# Substitutions in a minibinder against a YbjN domain-containing protein

The target is a YbjN domain-containing protein from Chlamydiia.

Target sequence: MIPLSLDSLYDYLTSQSIDVKRQIETDQLYVLFKVQDQEFPVFLRSIDDGELIQLLAFIPISLESKTIPEVARLLHLFNKEIDIPGFGMDEKAKVVFYRVVLPAIEGQVSGEIIGGYINSIKVITETFFPVIAAVVSGTATFSEIVKKANEMDADR

Starting binder sequence: NPMVELLEALIKSAEESGLTPESKFLIEVAEEMIRLIEEEGVEFTIADVAAKILNALKRRREQ

Backbone model:
């Protein structure tokens, strides 16, 4: 357990060879990852007066109004099936994100749990990014995916 | 083959990130899809990949 502070988190994550950076202007940390040659950040921020730690990844996809309903259903379906939900979207800002919030206990957090969540967010984002992008562009649909999933399951 | 390249990139990413129970399971699914493409000549669209991943995660959750 370590104090929930940016300095303690920075020192811990650096000790684990995670290339964490400071964003001074917003008082948060971030880690940069890549998916299909695009960078995406995972931000770490203390919220609720030091009682919560938020991990927030921005998926490098711009939503399109015509497919927002399809993407919304897709993200809901993913959140049902993954261990640590979850995905979200802001329809006005046209962004897709992945957000996890963990409580501190007496001002302390587990560095190991936070590091594990950063890695899980990376893998989940990289896994689902091509699918999300395809539904945003309309090259795949929510209904098509569900139909194929049902067909494949029935063939078992 | 573009689909094999995508699946190999997912495996590499998961391995580089450290293995969680969920990421190990996703690697297994990707490896099986690569095997089907290379050994059995199966063709997958991105919707097929999505369906495979969803079914695998559903089975994992139901265990």

All structures and binding changes described here are computational predictions, not laboratory measurements.

## Serine 17 to tyrosine and glutamate 22 to tyrosine

Binder Ser17, in a loop, hydrogen-bonds to target Asn119 and Lys122, and binder Glu22, in helix 2, to the backbone of target Asp83. The doubly substituted form is predicted to perform worse than the starting sequence, which remains the working design. Both tyrosines touch the target, but the hydrogen bonds disappear, a loss that may outweigh removing the like charge beside Asp83.

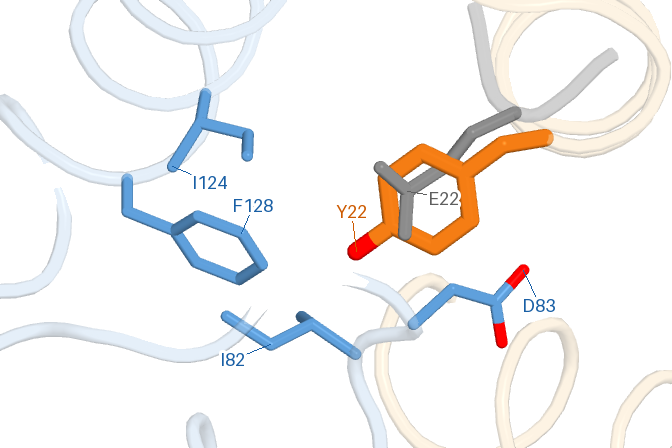
Glutamate 22 to tyrosine, with the old side chain gray, the new one orange, and target Ile82, Asp83 and Ile124 blue. Dashes in these pictures mark polar contacts in a single prediction; some don't hold up in repeat predictions, and the text doesn't count them.

## Aspartate 48 to glutamate and leucine 57 to tyrosine

In helix 3, binder Asp48 forms a salt bridge with target Lys148, and binder Leu57 rests against target Glu81 and Phe128. The pair is computed to be favorable for binding and enters the working design. Glu48 keeps the bridge, Tyr57 meets target Glu81 and Ile82, and binder Glu62 gains a bridge to target Arg156. Either substitution could be responsible.

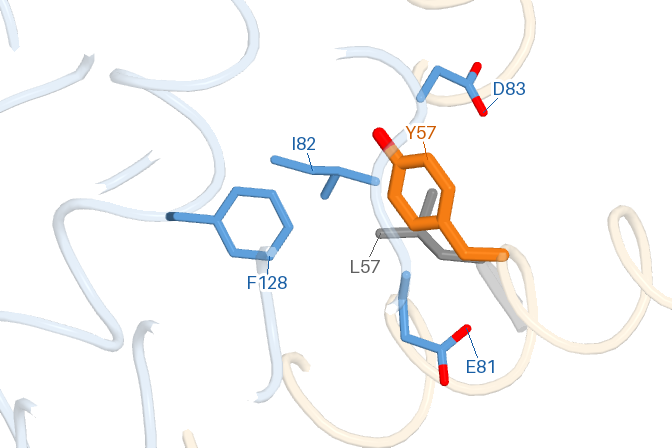
Leucine 57 to tyrosine, with target Glu81, Ile82 and Phe128.

## Alanine 51 to leucine and arginine 61 to methionine

Binder Ala51 sits against target Lys148, Ala149 and Met152, while binder Arg61 pairs with target Glu81. These substitutions are predicted to give a much poorer binder than the working design. The complex cannot be modelled reliably, so crowding at position 51 and loss of the salt bridge are only possible causes.

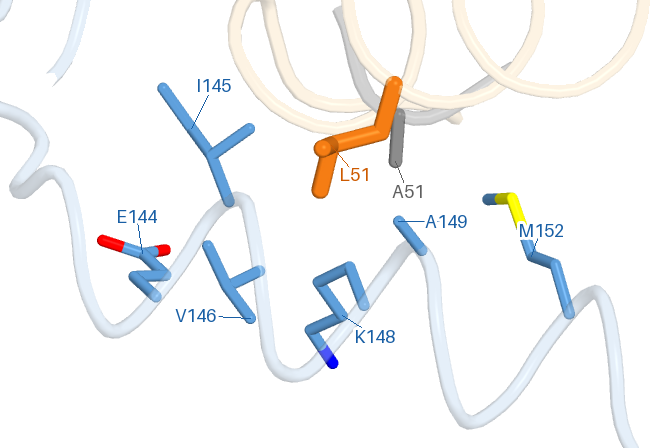
Alanine 51 to leucine, superimposed on the working design's pose, with target Lys148, Ala149 and Met152.

## Leucine 6 to valine, alanine 50 to leucine, lysine 52 to threonine and leucine 54 to tyrosine

Binder Leu6 touches target Pro130. Along binder helix 3, Ala50 meets target Val131 and Ile145, Lys52 meets target Met152, and Leu54 meets target Leu77, Phe78 and Glu81. The variant is expected to fall far short of the working design in binding. Its placement is uncertain, perhaps because larger side chains at 50 and 54 keep the helix from seating.

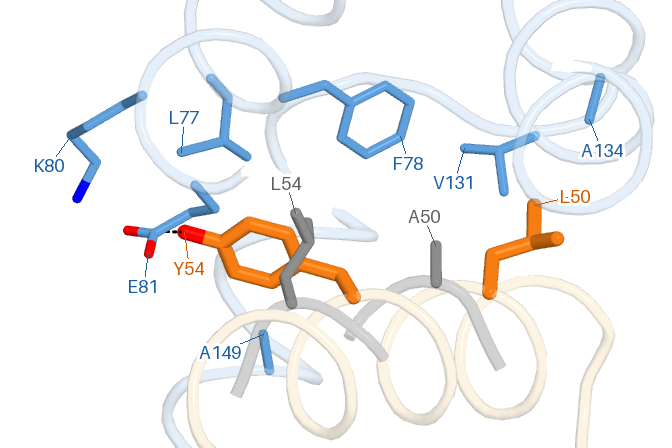
Leucine 54 to tyrosine and alanine 50 to leucine, with target Leu77, Phe78 and Val131.

## Alanine 47 to serine and alanine 50 to serine

Binder Ala47 contacts target Glu144, and binder Ala50 faces target Val131 and Ile145. The double serine form is predicted to perform far worse than the working design, and no dependable binding mode emerges. Serine adds little bulk, so a likelier cost is burying a hydroxyl among the nonpolar neighbors of position 50.

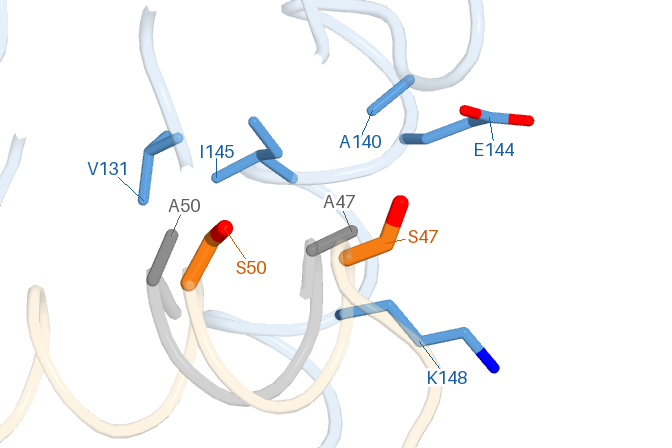
Alanines 47 and 50 to serine, with target Val131, Glu144 and Ile145.

## Serine 13 to tryptophan and threonine 20 to serine

Binder Ser13, in helix 1, hydrogen-bonds to target Lys122 and Glu126, whereas binder Thr20 only grazes target Gly116 and Ser120. The pair is computed to be strongly unfavorable for binding. Trp13 lies against target Val35 and Glu126 and keeps the backbone bond to Lys122, but this packing probably cannot replace the serine's side-chain hydrogen bonds.

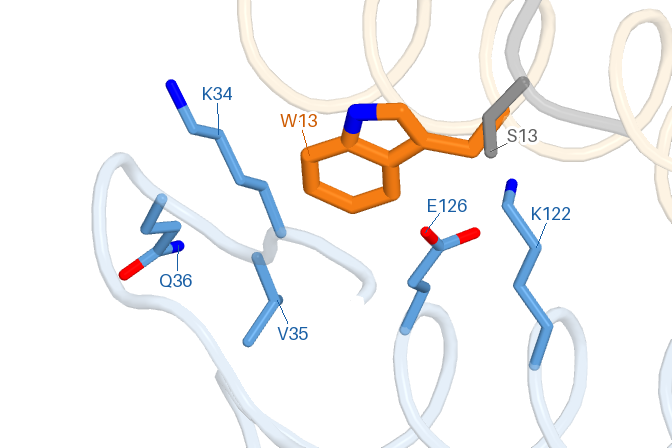
Serine 13 to tryptophan, with target Val35, Lys122 and Glu126.

## Glutamate 48 to glutamine and leucine 54 to lysine

Binder Glu48 pairs with target Lys148, and binder Leu54 covers target Leu77 and Phe78. Relative to the working design, the substitutions are predicted to leave a far poorer binder. No trustworthy complex is obtained. Removing a salt bridge and placing a charge on a hydrophobic patch could both contribute.

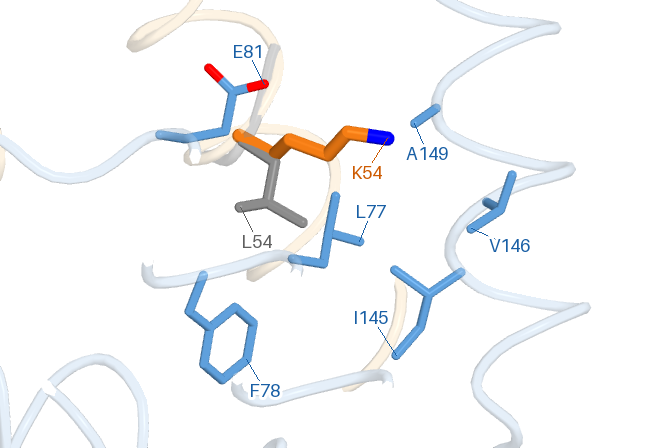
Leucine 54 to lysine, superimposed on the working design's pose, with target Leu77, Phe78 and Glu81.

## Alanine 14 to isoleucine and arginine 59 to valine

Binder Ala14 touches target Val123, and binder Arg59 forms a salt bridge with target Asp153 beside target Arg156. The variant is expected to fall short of the working design in binding. Ile14 finds no new partner, Val59 loses the bridge, and binder Asn55 loses its hydrogen bond to the backbone of target Ala149. These polar losses may explain the decline.

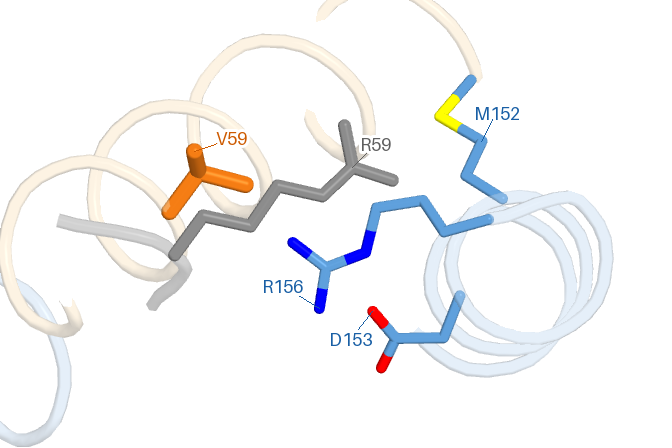
Arginine 59 to valine, with target Met152, Asp153 and Arg156.

## Leucine 10 to arginine, alanine 51 to valine, leucine 54 to isoleucine and asparagine 55 to phenylalanine

Binder Leu10 lies on target Glu126 and Thr127, binder Leu54 on target Leu77 and Phe78, and binder Ala51 and Asn55 around target Ala149. This form is predicted to perform far worse than the working design. Arg10 loses Glu126, Val51 adds target Ile145, Ile54 keeps the leucine's partners, and Phe55 gives up the hydrogen bond to Ala149. Most packing survives, so the contacts do not fully explain the size of the drop.

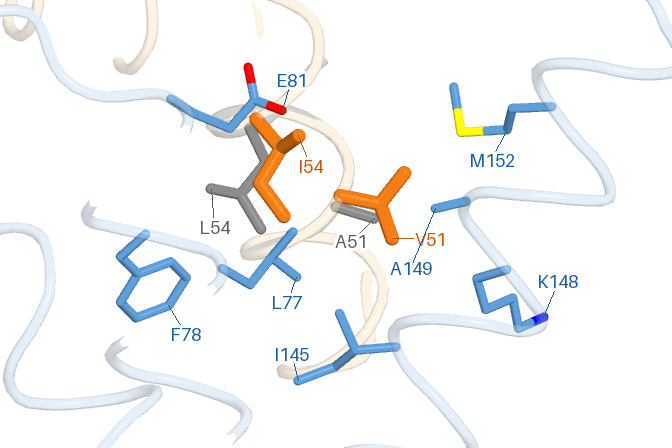
Alanine 51 to valine and leucine 54 to isoleucine, with target Leu77, Phe78, Ile145 and Ala149.

## Leucine 54 to phenylalanine and arginine 60 to tryptophan

Binder Leu54 contacts target Leu77, Phe78 and Glu81, and binder Arg60 forms a salt bridge with target Asp83. The pair is computed to be highly unfavorable for binding, and the binder's position becomes unclear. Phenylalanine may fit the leucine's site poorly despite being hydrophobic, and tryptophan cannot supply the arginine's charge.

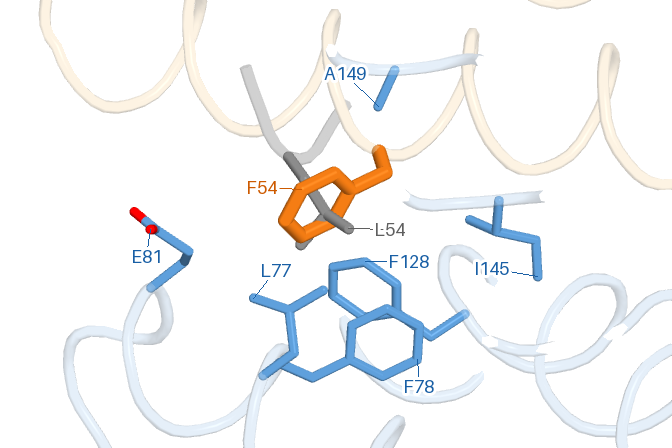
Leucine 54 to phenylalanine, with target Leu77, Phe78 and Phe128.

## Alanine 47 to glutamate, alanine 50 to valine, lysine 52 to phenylalanine and glutamate 62 to glutamine

On the binder, Ala47 touches target Glu144, Ala50 target Val131 and Ile145, and Lys52 target Met152, while Glu62 pairs with target Arg156. The substitutions are predicted to yield a poorer binder than the working design. Glu47 adds target Ala140 and Ile145, Val50 trades Ile145 for target Phe78, Phe52 stays on Met152, and Gln62 has no lasting contact. The lost bridge or the bulk at 50 may be the cause.

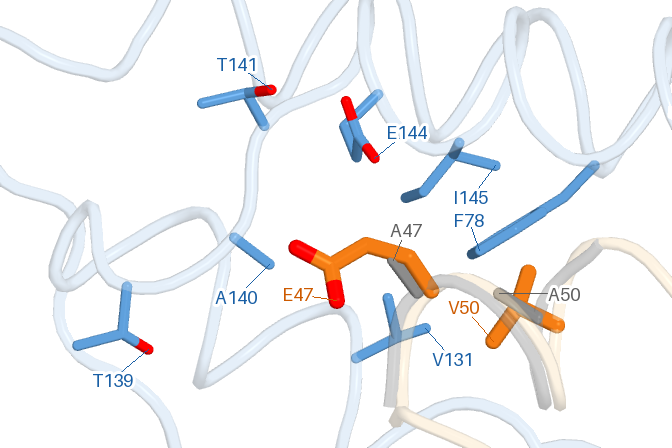
Alanine 47 to glutamate and alanine 50 to valine, with target Phe78, Val131, Ala140 and Glu144.

## Lysine 58 to histidine

In the working design, binder Lys58 forms a salt bridge with target Asp153. With histidine here, the variant is expected to trail the working design in binding. His58 instead hydrogen-bonds to target Glu81, and the bridge from binder Glu62 to target Arg156 also goes. A largely neutral side chain seems not to compensate for these charge pairs.

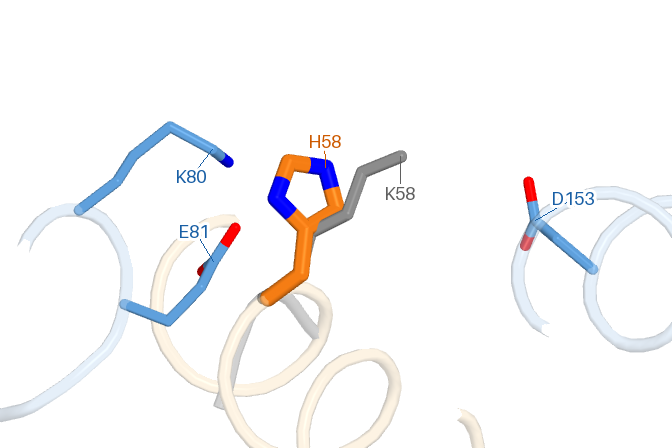
Lysine 58 to histidine, with target Lys80, Glu81 and Asp153.

## Leucine 54 to proline

Binder Leu54 reaches target Leu77, Phe78 and Glu81 from the middle of helix 3. The proline form is predicted to perform far worse than the working design and has no well-defined binding mode. This single substitution shows that the position is sensitive, although proline probably distorts the helix as well as removing the leucine's packing.

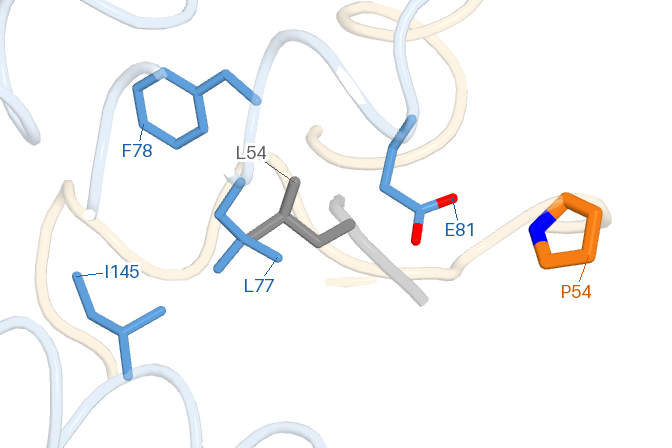
Leucine 54 to proline, superimposed on the working design's pose, with target Leu77, Phe78 and Glu81.

## Alanine 51 to valine and asparagine 55 to leucine

Binder Ala51 fits against target Lys148, Ala149 and Met152, and binder Asn55 hydrogen-bonds to the Ala149 backbone. The pair is computed to be unfavorable for binding. Val51 reaches target Ile145 as binder Ala50 loses it, and Leu55 shifts to target Met152 and Asp153 without the hydrogen bond. The added hydrophobic bulk may unsettle a close fit.

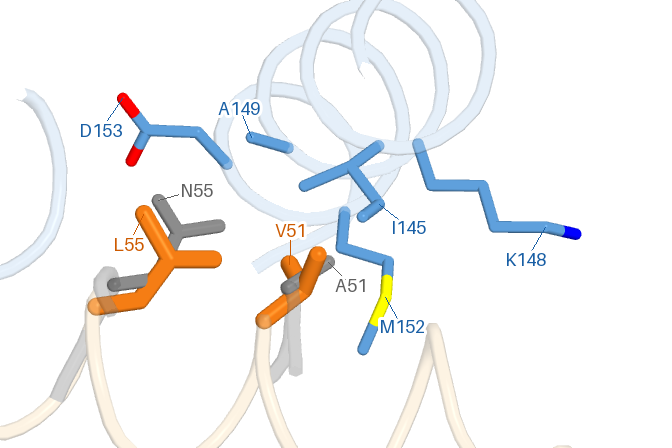
Alanine 51 to valine and asparagine 55 to leucine, with target Ile145, Ala149, Met152 and Asp153.

## Alanine 30 to phenylalanine

Binder Ala30, in helix 2, makes no consistent contact with the target. Phenylalanine is predicted to make a better binder and is carried into the working design. The ring reaches target Thr127, probably filling space that alanine leaves empty. This apparently outweighs losing the backbone bond from binder Ser13 to target Lys122 and the contact of binder Lys52 with target Met152.

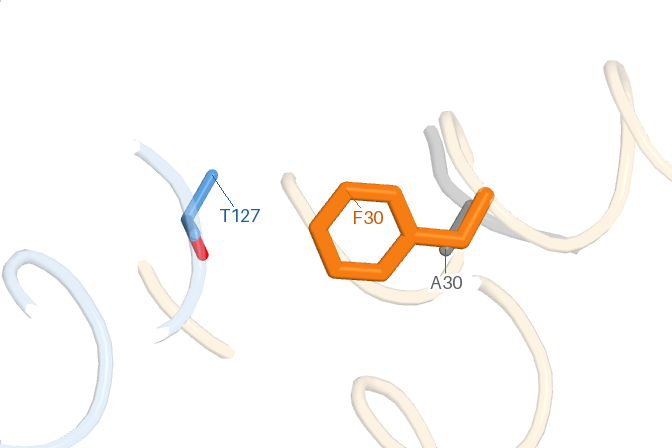
Alanine 30 to phenylalanine, with target Thr127.

## Glutamate 15 to arginine, alanine 47 to glutamate, valine 49 to tyrosine and tyrosine 57 to leucine

Binder Glu15 and Val49 lack stable target contacts, binder Ala47 touches target Glu144, and binder Tyr57 touches target Glu81 and Ile82. The variant is expected to surpass the working design in binding, and all four substitutions are kept.

Tyr49 hydrogen-bonds to the backbone of target Thr127 and rests on target Val131. Glu47 adds target Ala140 and Ile145, Leu57 returns to target Phe128, and Arg15 remains without a partner. Binder Lys58 loses its bridge to target Asp153, so that pair appears dispensable here. Tyr49 is a plausible source of the gain, but no variant isolates it.

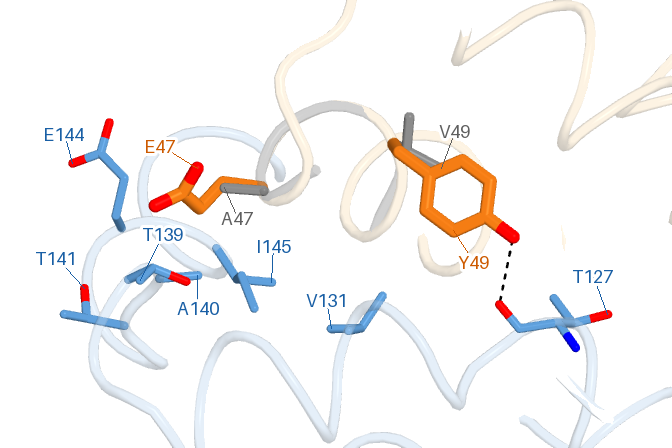
Alanine 47 to glutamate and valine 49 to tyrosine, with target Thr127, Val131, Ala140 and Ile145.

## Glycine 18 to aspartate

Binder Gly18, in a loop, hydrogen-bonds through its backbone to target Asn119. The aspartate form is predicted to perform on a par with the working design and is not retained. Asp18 makes the same bond, which needs no particular side chain and may explain the tolerance.

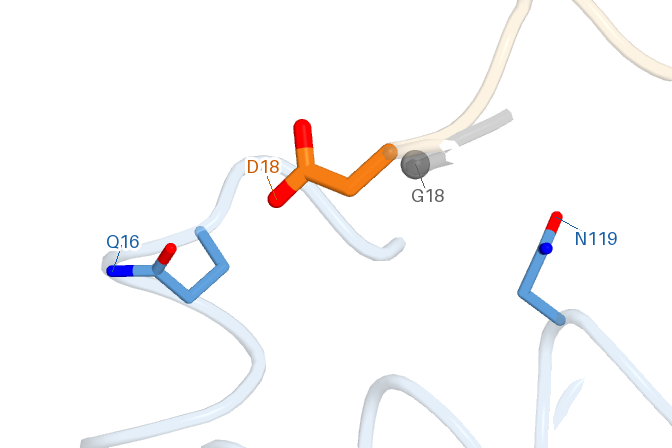
Glycine 18 to aspartate, with target Gln16 and Asn119.

## Glutamate 22 to leucine, glutamate 48 to methionine, asparagine 55 to isoleucine and arginine 59 to glutamate

Binder Glu22 and Asn55 hydrogen-bond to the backbones of target Asp83 and Ala149, respectively, while binder Glu48 and Arg59 pair with target Lys148 and Asp153. The set is computed to be unfavorable for binding. Leu22, Met48 and Ile55 still contact the target, and Glu59 pairs with target Arg156, but the original polar interactions vanish. The new contacts probably do not repay that loss.

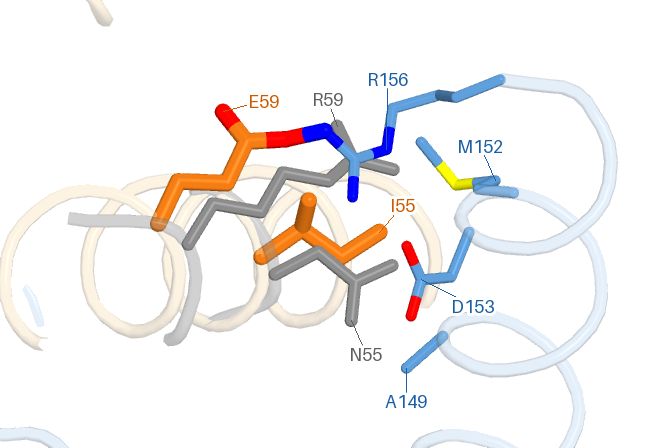
Asparagine 55 to isoleucine and arginine 59 to glutamate, with target Ala149, Asp153 and Arg156.

## The resulting design and the target's preferences

Best design overall: NPMVELLEALIKSARESGLTPESKFLIEVFEEMIRLIEEEGVEFTIEEYAAKILNALKRRREQ

This design carries glutamate 15 to arginine, alanine 30 to phenylalanine, alanine 47 to glutamate, aspartate 48 to glutamate and valine 49 to tyrosine, with position 57 back at leucine. It is predicted to bind far better than the starting design, and its interface is modelled with confidence.

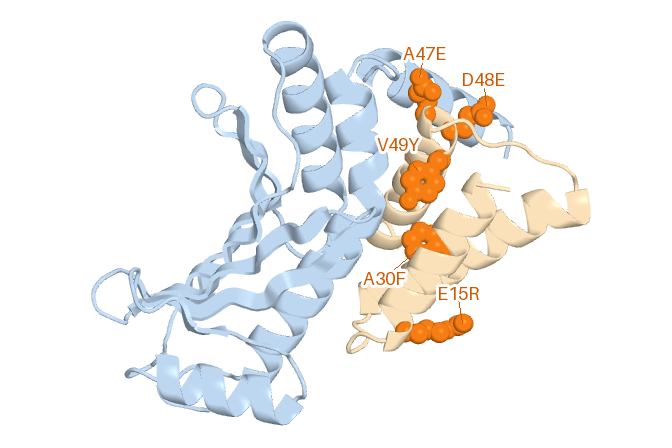
The final complex, with the target pale blue, the binder pale orange and side chains that differ from the start as orange spheres.

The predictions favor an interface centered on binder helix 3, with Leu54 against target Leu77, Phe78 and Phe128, and small, nonpolar alanines at binder positions 50 and 51. Around this core they favor hydrogen-bonding side chains, namely binder Ser13 for target Lys122 and Glu126, and binder Glu22 and Asn55 for the target backbone. Complementary charges complete the site, with binder Glu48, Arg59, Arg60 and Arg61 facing target Lys148, Asp153, Asp83 and Glu81, respectively. Aromatic rings are favored where they reach target Thr127 from previously unused positions, as with binder Phe30 and possibly Tyr49.

The predictions disfavor replacing binder Leu54, enlarging positions 50 or 51, making position 50 polar, and trading hydrogen bonds or salt bridges for hydrophobic bulk. Most of these preferences are inferred from combined substitutions, so the overall pattern is firmer than any one residue's share in it.